Designing a Minibinder for an SRPBCC Domain-Containing Protein

The target is an SRPBCC domain-containing protein from Chloroflexota.

Target sequence: MPENPVGKTKSQGWEVGVSRTLPIPENKAWQMILSALALPPEDGPESIDYRPGTSFETDDGTQGEIRSYEPGRLIRMKWQPKGSNTNTTLQIRITPAKTGTRISVHHEWLADSQHREAMRAQWARILEDLKDSIT

Starting binder sequence: DDKLVENAPAEAIFNIIDDRPDGNFSKEDIEKIKENFNPESEKILKEQLTKKQFKLLKKVLKQ

Computed backbone of the complex, before any changes:
């Protein structure tokens, strides 16, 4: 019997894990990834309530629900973009690395292999765009 | 270290280890770690985990 297809697990469904280290301070990395997700600045007037269980909607219509939050380090949330039938789990983690700050994206409970590949490509592009914006 | 890394199994294990600094893993955590541990994820985790965290991972795998 063949093994599970790449990117599928029994405990997390279809999933993607993508990370990149950028030569910037942790607070800047955090600010940049929140902005890339269309989330408002944490200390701004439109900041969301990060208490677990809180629902929110991004400017581009993604419906979310906070599951875990550690300021400047970790956000784990339900994540359902506008028009999607799949309520996924998205996690962003910031960790120190030898050459800077590691930004980690882990996206779980994706619908199928095509959805997984679309999200992999999207997160890879987002992290590449963040790298390119550092000049 | 500055390259894009694409390994969902390594990220899954990393998340569990980082979430439990005291090493108190549930049965579900241990099953998830074992499901995601393979030569590729091990190589990445050896580079990304601290020495203490990697020792903890190896201890869990013996259970």
């Amino acid at each position: 019997m063949p093994e599970n297809p790449v990117g599928k697990t029994k405990s997390q469904g279809w999933e993607v894990g993508v990370s990149r280290t950028l030569p910037i301070p942790e607070n800047k990395a955090w600010q940049m990834i929140l902005s890339a997700l269309a989330l408002p600045p944490e200390d701004g007037p439109e900041s969301i309530d990060y208490r677990p269980g809180t629902s929110f909607e991004t400017d581009d219509g993604t419906q979310g629900e906070i599951r875990s939050y550690e300021p400047g380090r970790l956000i784990r949330m339900k994540w359902q973009p506008k028009g999607s039938n799949t309520n996924t789990t998205l996690q962003i983690r910031i960790t120190p690395a030898k050459t800077g700050t590691r930004i980690s994206v882990h996206h779980e409970w994706l619908a199928d292999s095509q959805h997984r590949e679309a999200m992999r490509a999207q997160w890879a592009r987002i992290l590449e765009d963040l790298k390119d914006s550092i000049t | 270290d500055d390259k894009l890394v694409e390994n969902a199994p390594a990220e899954a294990i990393f998340n569990i280890i980082d979430d439990r600094p005291d090493g108190n893993f549930s049965k579900e955590d241990i099953e998830k770690i074992k499901e995601n541990f393979n030569p590729e994820s091990e190589k990445i985790l050896k580079e990304q985990l601290t020495k203490k965290q990697f020792k903890l991972l190896k201890k869990v795998l013996k259970q």

All structures and binding effects described here are computed, and none has been measured.

Trial 1. With tryptophan in place of Asp1 and aspartate in place of Ala8, the binder ranks worse than the starting design. The first position lies in the binder's N-terminal loop and the second in its first helix. Neither design settles into a reliable position on the target, so no contact can be blamed. The starting design remains the running best.

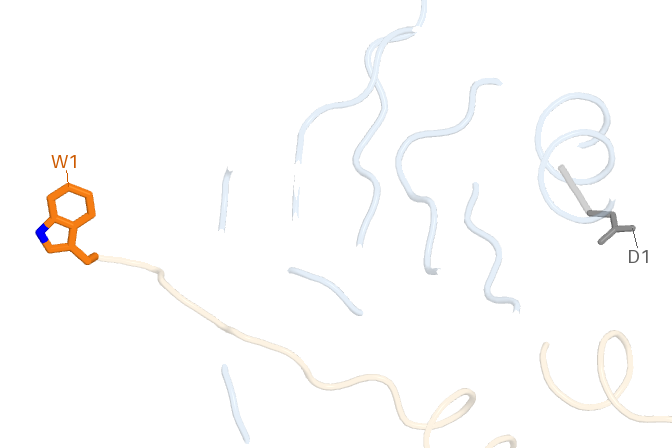
Tryptophan in place of binder Asp1, with the old binder laid onto the new pose and no target residue near enough to draw; close-ups show old side chains in gray, new ones in orange and target residues in blue. Here and below, any dashes link polar atoms that lie close in one sampled model; the text counts only contacts that most of the models share.

Trial 2. Glutamate in place of Asp19, in the binder's first helix, is predicted to weaken binding. The substitution keeps the negative charge and lengthens the side chain by one methylene group. With the binding mode uncertain before and after, the cause is unknown, and Asp19 stays.

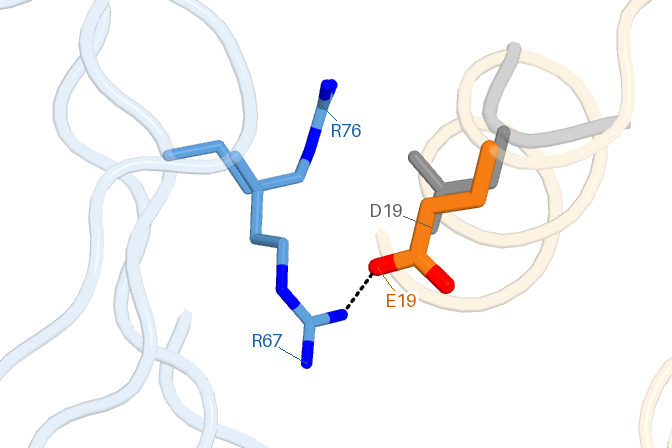
Glutamate in place of binder Asp19 near target Arg67 and Arg76, with the old binder laid onto the new pose.

Trial 3. Alanine in place of Val5, in the binder's short strand, ranks worse and is dropped. Branched residues such as valine favor strands more than alanine does, so the segment may become less stable. No dependable model of the complex supports this inference.

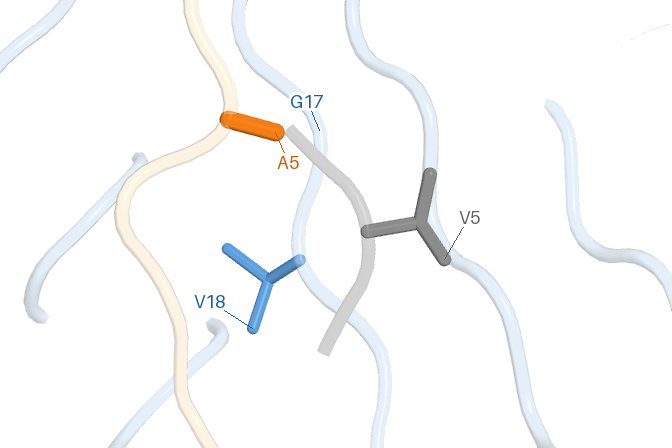
Alanine in place of binder Val5 near target Gly17 and Val18, with the old binder laid onto the new pose.

Trial 4. Tyrosine in place of Leu4 and lysine in place of Glu11 together weaken predicted binding. One puts an aromatic ring in the binder's N-terminal loop, and the other reverses a charge in its first helix. Their effects cannot be separated, and the placement on the target is still unresolved. Neither is kept.

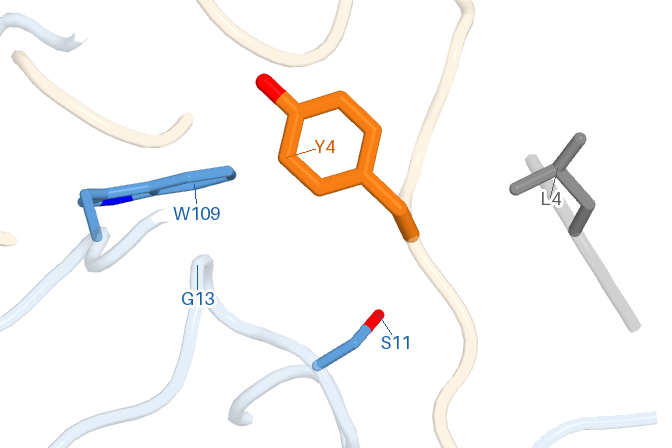
Tyrosine in place of binder Leu4 near target Ser11, Gly13 and Trp109, with the old binder laid onto the new pose.

Trial 5. The design with methionine in place of Glu35 ranks worse and is set aside. A charged side chain in the binder's second helix becomes a flexible, nonpolar one, but the complex is too uncertain to show why that matters.

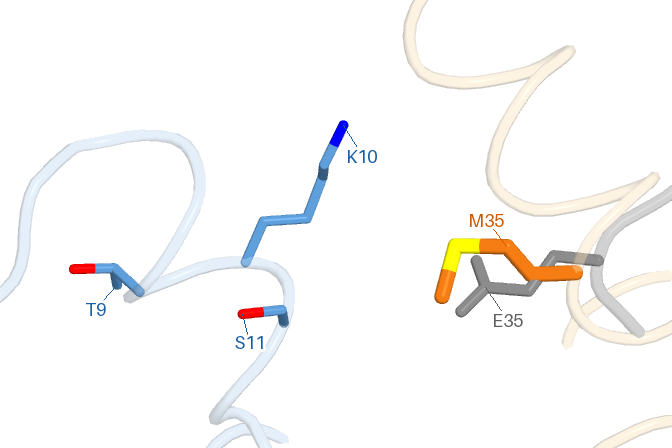
Methionine in place of binder Glu35 near target Thr9, Lys10 and Ser11.

Trial 6. Leucine in place of Asn7, at the end of the binder's strand, is predicted to weaken binding. Leucine is similar in size but lacks the amide that lets asparagine form side-chain hydrogen bonds. No trustworthy contacts are available to explain the result, and Asn7 stays.

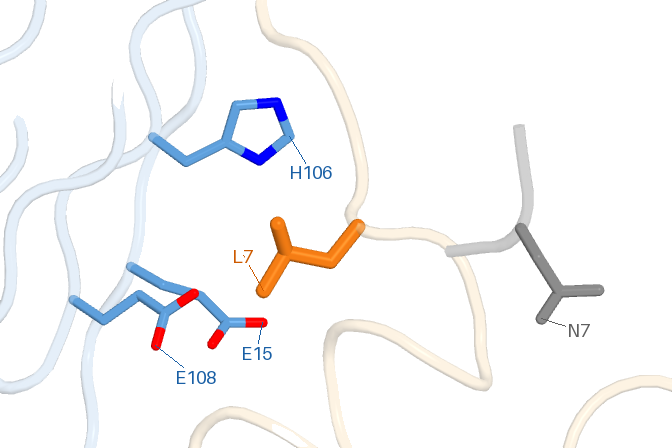
Leucine in place of binder Asn7 near target Glu15, His106 and Glu108, with the old binder laid onto the new pose.

Trial 7. Methionine in place of Gln48, in the binder's third helix, leaves the ranking essentially unchanged. Exchanging an amide for a thioether of similar length does not establish a clear binding mode. The starting design is still the running best.

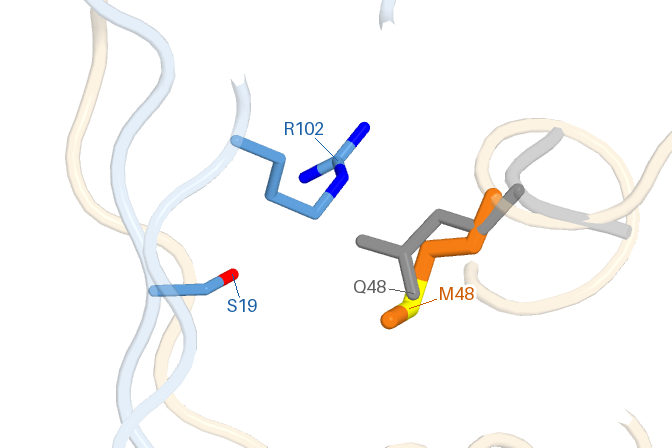
Methionine in place of binder Gln48 near target Ser19 and Arg102.

Trial 8. With asparagine in place of Ala8, the design ranks worse and is discarded. Asparagine generally favors helices less than alanine, which might unsettle the start of the binder's first helix. The modelled complex is again too uncertain to offer an explanation from contacts.

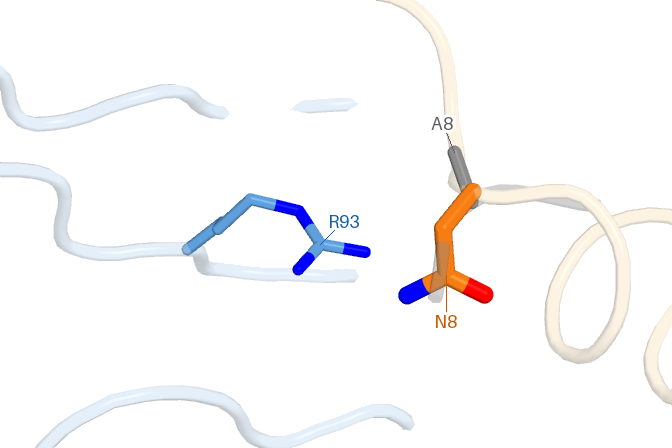
Asparagine in place of binder Ala8 near target Arg93, with the old binder laid onto the new pose.

Trial 9. Glycine in place of Asp2 is predicted to strengthen binding greatly. The binder now takes up a well-defined position, in which the backbone of Gly2 hydrogen-bonds to target Arg20 and to the backbone of target Thr21. Glycine allows backbone angles that other residues disfavor, so it may let the N-terminal loop lie along the edge of this target strand. Removing the negative charge could also contribute. This design becomes the running best.

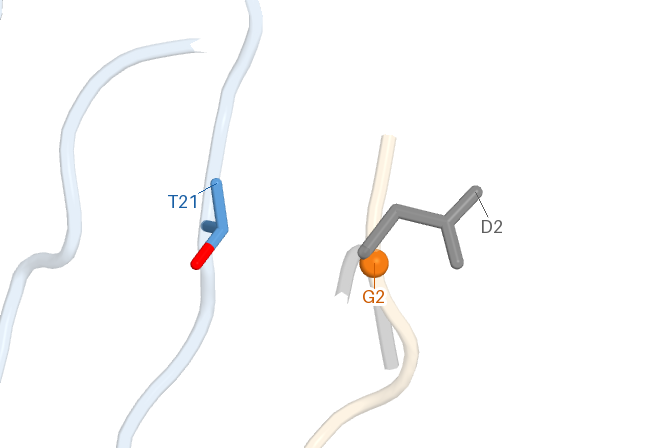
Glycine in place of binder Asp2 beside target Thr21.

Trial 10. Glutamate in place of Asp1, combined with glutamine in place of Leu4, ranks far worse than the running best. Before the substitutions, binder Asp1 only grazes target Thr21, while Leu4 rests against target Arg20, Ala124 and Leu127. Afterward the binder has no reliable placement. A polar amide would suit that largely nonpolar patch poorly, although neither substitution is tested alone. Both are dropped.

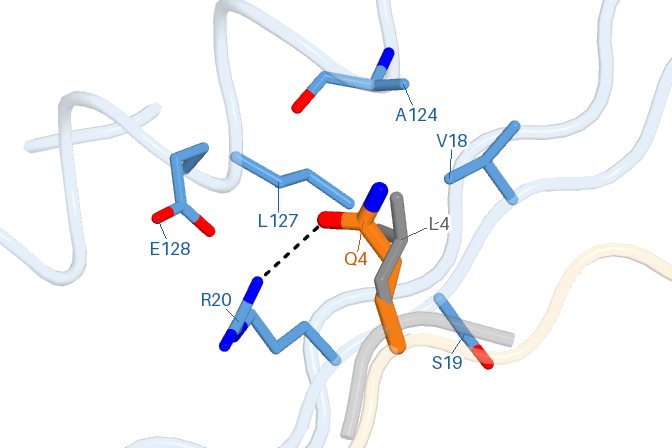
Glutamine in place of binder Leu4 among target residues including Arg20, Ala124 and Leu127.

Trial 11. Serine in place of Asn7 sharply weakens predicted binding. The backbone hydrogen bond between this binder position and target Gly17 survives, and the contact that disappears is elsewhere, between binder Leu4 and target Arg20. These changes do not readily explain so large an effect. Asn7 is retained.

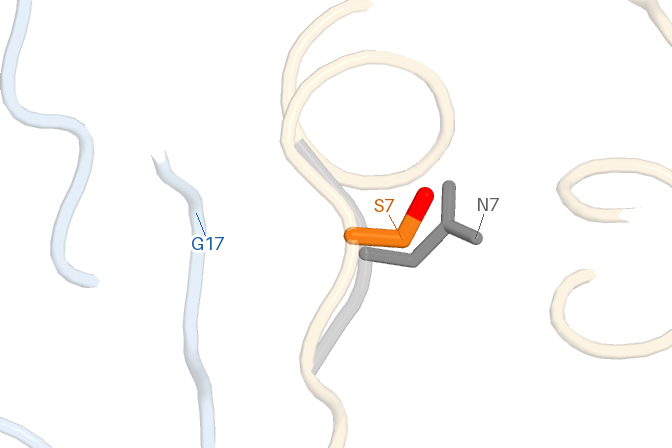
Serine in place of binder Asn7 beside target Gly17.

Trial 12. With tyrosine in place of Glu11, the binder ranks far worse. In the running best, Glu11 lies against target Gly17 and His106, forms a salt bridge with target Arg102 and hydrogen-bonds to target Ser104. With tyrosine, the defined binding mode is lost. A bulky, uncharged ring probably fits badly where a carboxylate meets these polar partners, and Glu11 stays.

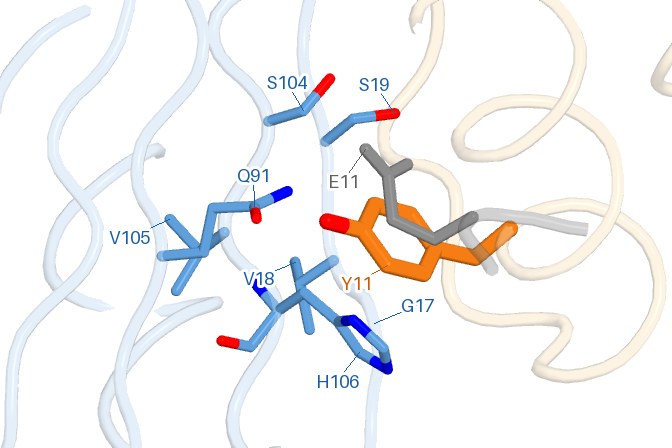
Tyrosine in place of binder Glu11 among target residues including Gly17, Ser104 and His106.

Trial 13. Histidine in place of Lys32, in the binder's second helix, is predicted to weaken binding greatly. Lys32 lies against target Gln12, whereas the histidine variant cannot be placed with confidence. Histidine is shorter and mostly uncharged at neutral pH, so reach or charge may matter, but this modest contact hardly accounts for the size of the effect. Lys32 is kept.

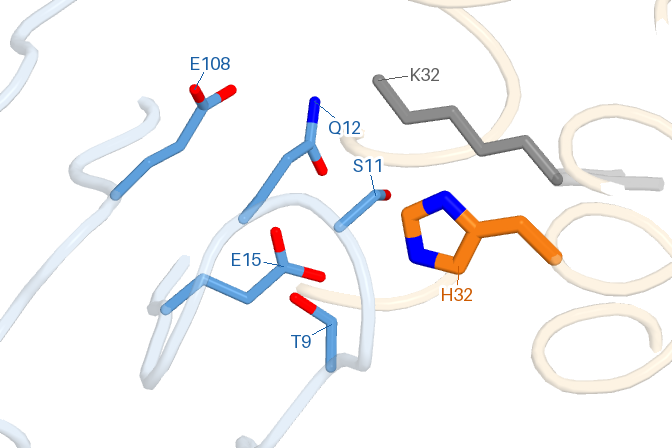
Histidine in place of binder Lys32 near target residues including Gln12, Glu15 and Glu108.

Trial 14. Glutamate in place of Asp1 together with tyrosine in place of Glu11 ranks far worse. The binding mode becomes uncertain, leaving no dependable counterpart to the light touch of binder Asp1 on target Thr21 or to the polar network around Glu11. Tyrosine alone has a similar effect in trial 12, so this pair says little about position 1. The running best is unchanged.

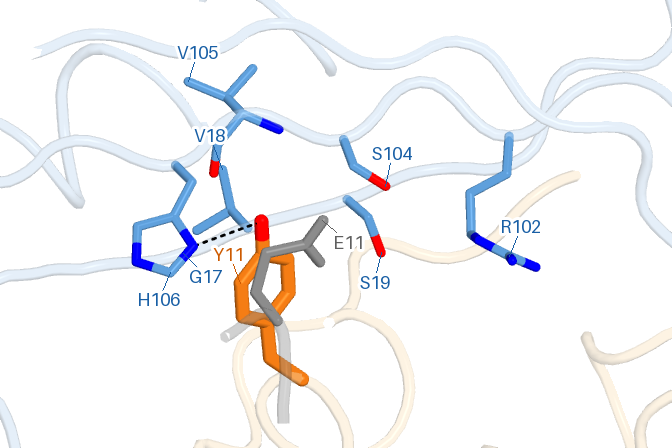
Tyrosine in place of binder Glu11 among target residues including Arg102, Ser104 and His106.

Trial 15. Histidine in place of Glu6, in the binder's strand, brings a large predicted loss of binding. Both side chains lie against target Val18 and Arg120, but glutamate forms a salt bridge with Arg120 where histidine makes only a hydrogen bond. Because the packing persists, the comparison suggests that the negative charge is what matters. Glu6 stays.

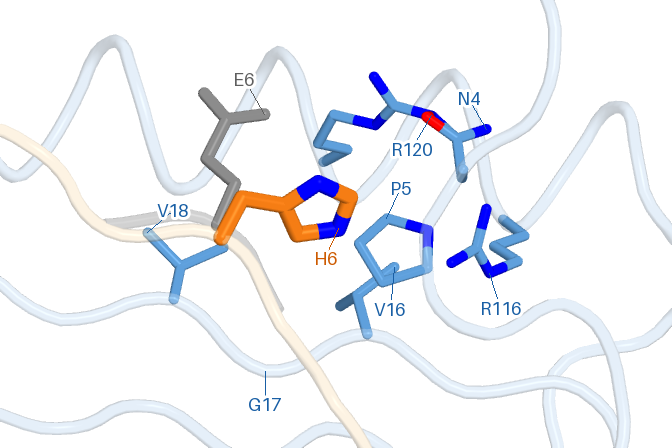
Histidine in place of binder Glu6 near target residues including Val18 and Arg120.

Trial 16. The combination of leucine in place of Ala8 and tyrosine in place of Phe14 ranks far worse and is rejected. In the running best, binder Ala8 sits against target Glu15 and Val16, and Phe14 lies on target Arg93, Thr95 and Arg102. The variant has no well-defined position. Both substitutions enlarge side chains already in contact with the target, so crowding is plausible, but either or both could be responsible.

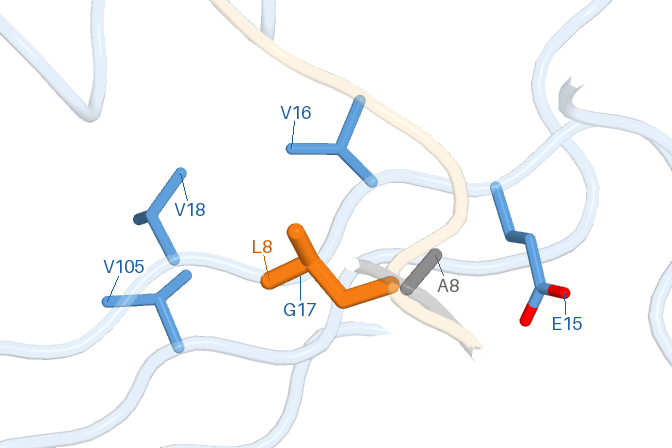
Leucine in place of binder Ala8 near target residues including Glu15 and Val16, with the variant laid onto the earlier design's pose.

Trial 17. Glutamine in place of Glu11 and asparagine in place of Asp18 are together predicted to weaken binding greatly. In the running best, binder Glu11 forms a salt bridge with target Arg102, and Asp18 forms salt bridges with target Arg73 and Arg93. The amides preserve shape while removing charge, and the binder's placement becomes unreliable. This suggests that the arginine-rich face needs acidic partners, without showing which acid matters more. Both acids are retained.

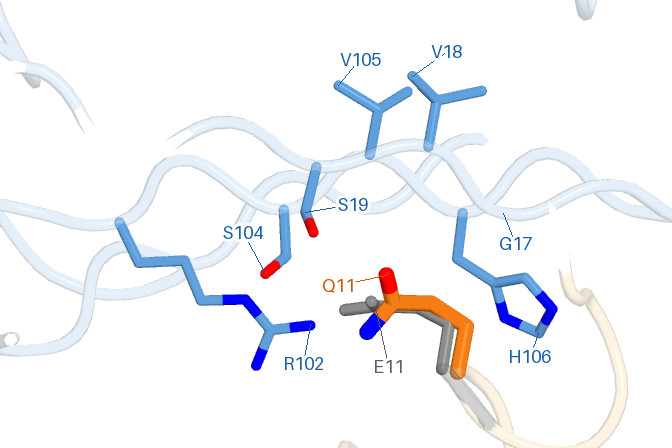
Glutamine in place of binder Glu11 among target residues including Arg102, Ser104 and His106.

Trial 18. With aspartate in place of Pro9 and threonine in place of Glu35, the design ranks better. Binder Pro9 only brushes target Glu15, while Glu35 lies against target Thr9 and hydrogen-bonds to target Ser11 and the backbone of target Lys10. Neither new residue keeps a persistent contact with the target, so the contacts do not explain the gain, and neither substitution can be credited alone. Binder Leu4 also loses its contact with target Arg20, making that loss a doubtful explanation for trial 11. Both substitutions join Gly2 in the running best.

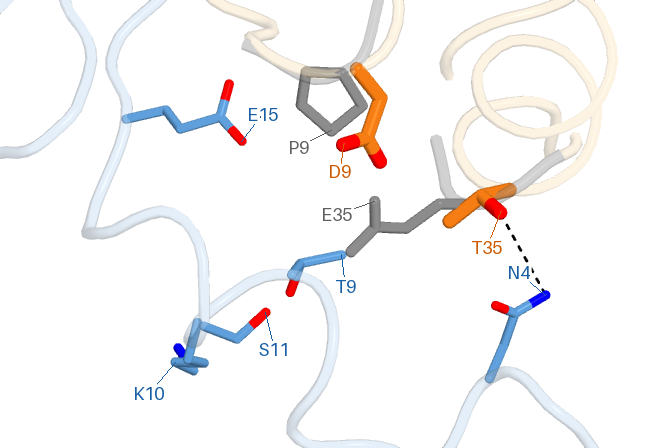
Aspartate in place of binder Pro9 and threonine in place of binder Glu35, with target Asn4, Thr9, Lys10, Ser11 and Glu15.

Trial 19. Arginine in place of Asn36, in the binder's second helix, is predicted to strengthen binding. Asparagine has no lasting contact with the target, whereas arginine hydrogen-bonds to target Gln12 and forms a salt bridge with target Glu15. Its length and positive charge probably let it engage a loop that the shorter, neutral side chain misses. The substitution is carried forward.

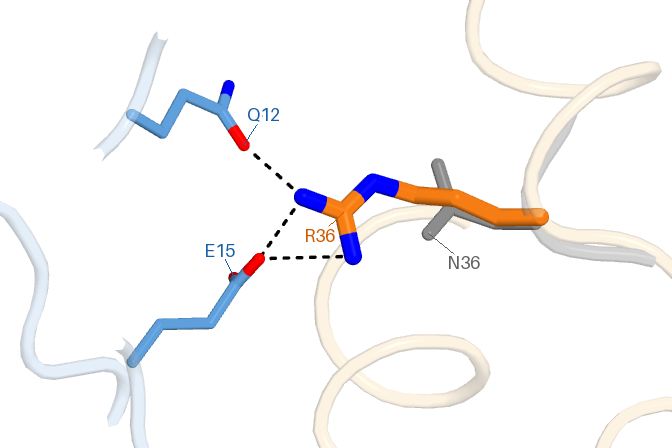
Arginine in place of binder Asn36 with target Gln12 and Glu15.

The design from trial 19 is the best overall. It differs from the start at Gly2, Asp9, Thr35 and Arg36, ranks far better, and has a confidently modelled interface.

Final binder sequence: DGKLVENADAEAIFNIIDDRPDGNFSKEDIEKIKTRFNPESEKILKEQLTKKQFKLLKKVLKQ

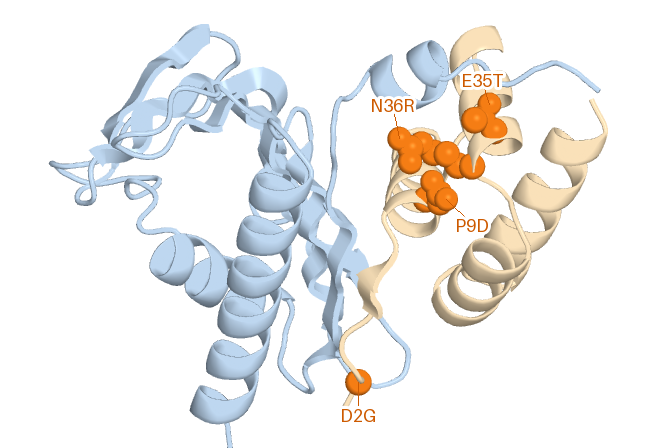
The final complex, with the target in pale blue, the binder in pale orange and the side chains that differ from the start as orange spheres.

The predictions favor a binder that runs its N-terminal backbone along the edge of the target's sheet. Binder Gly2, Val5 and Asn7 pair through backbone hydrogen bonds with target Thr21, Ser19 and Gly17, respectively. Glycine at position 2 gives the largest predicted gain, and asparagine is preferred to serine or leucine at position 7. Along this segment, nonpolar Leu4 meets target Ala124 and Leu127, and acidic Glu6 pairs with target Arg120.

On the face of the sheet, the models favor acids and polar groups from the binder's first helix. Glu11 hydrogen-bonds to target Ser104, although its earlier salt bridge to target Arg102 does not appear in the final model. Asp18 pairs with target Arg73 and Arg93, Asp19 pairs with Arg93, and Asn15 hydrogen-bonds to target Gln91, Arg93 and His106. Small Ala8 fits against target Glu15, and aromatic Phe14 covers target Arg93, Thr95 and Arg102. From the other helices, binder Gln48 hydrogen-bonds to target Ser19, and a long, positive side chain at position 36 reaches target Gln12 and Glu15.

The predictions argue against histidine at binder positions 6 or 32 and tyrosine at position 11. On the less specific evidence of paired substitutions, they also disfavor a polar residue at position 4, enlarging positions 8 and 14 together, and neutralizing both Glu11 and Asp18.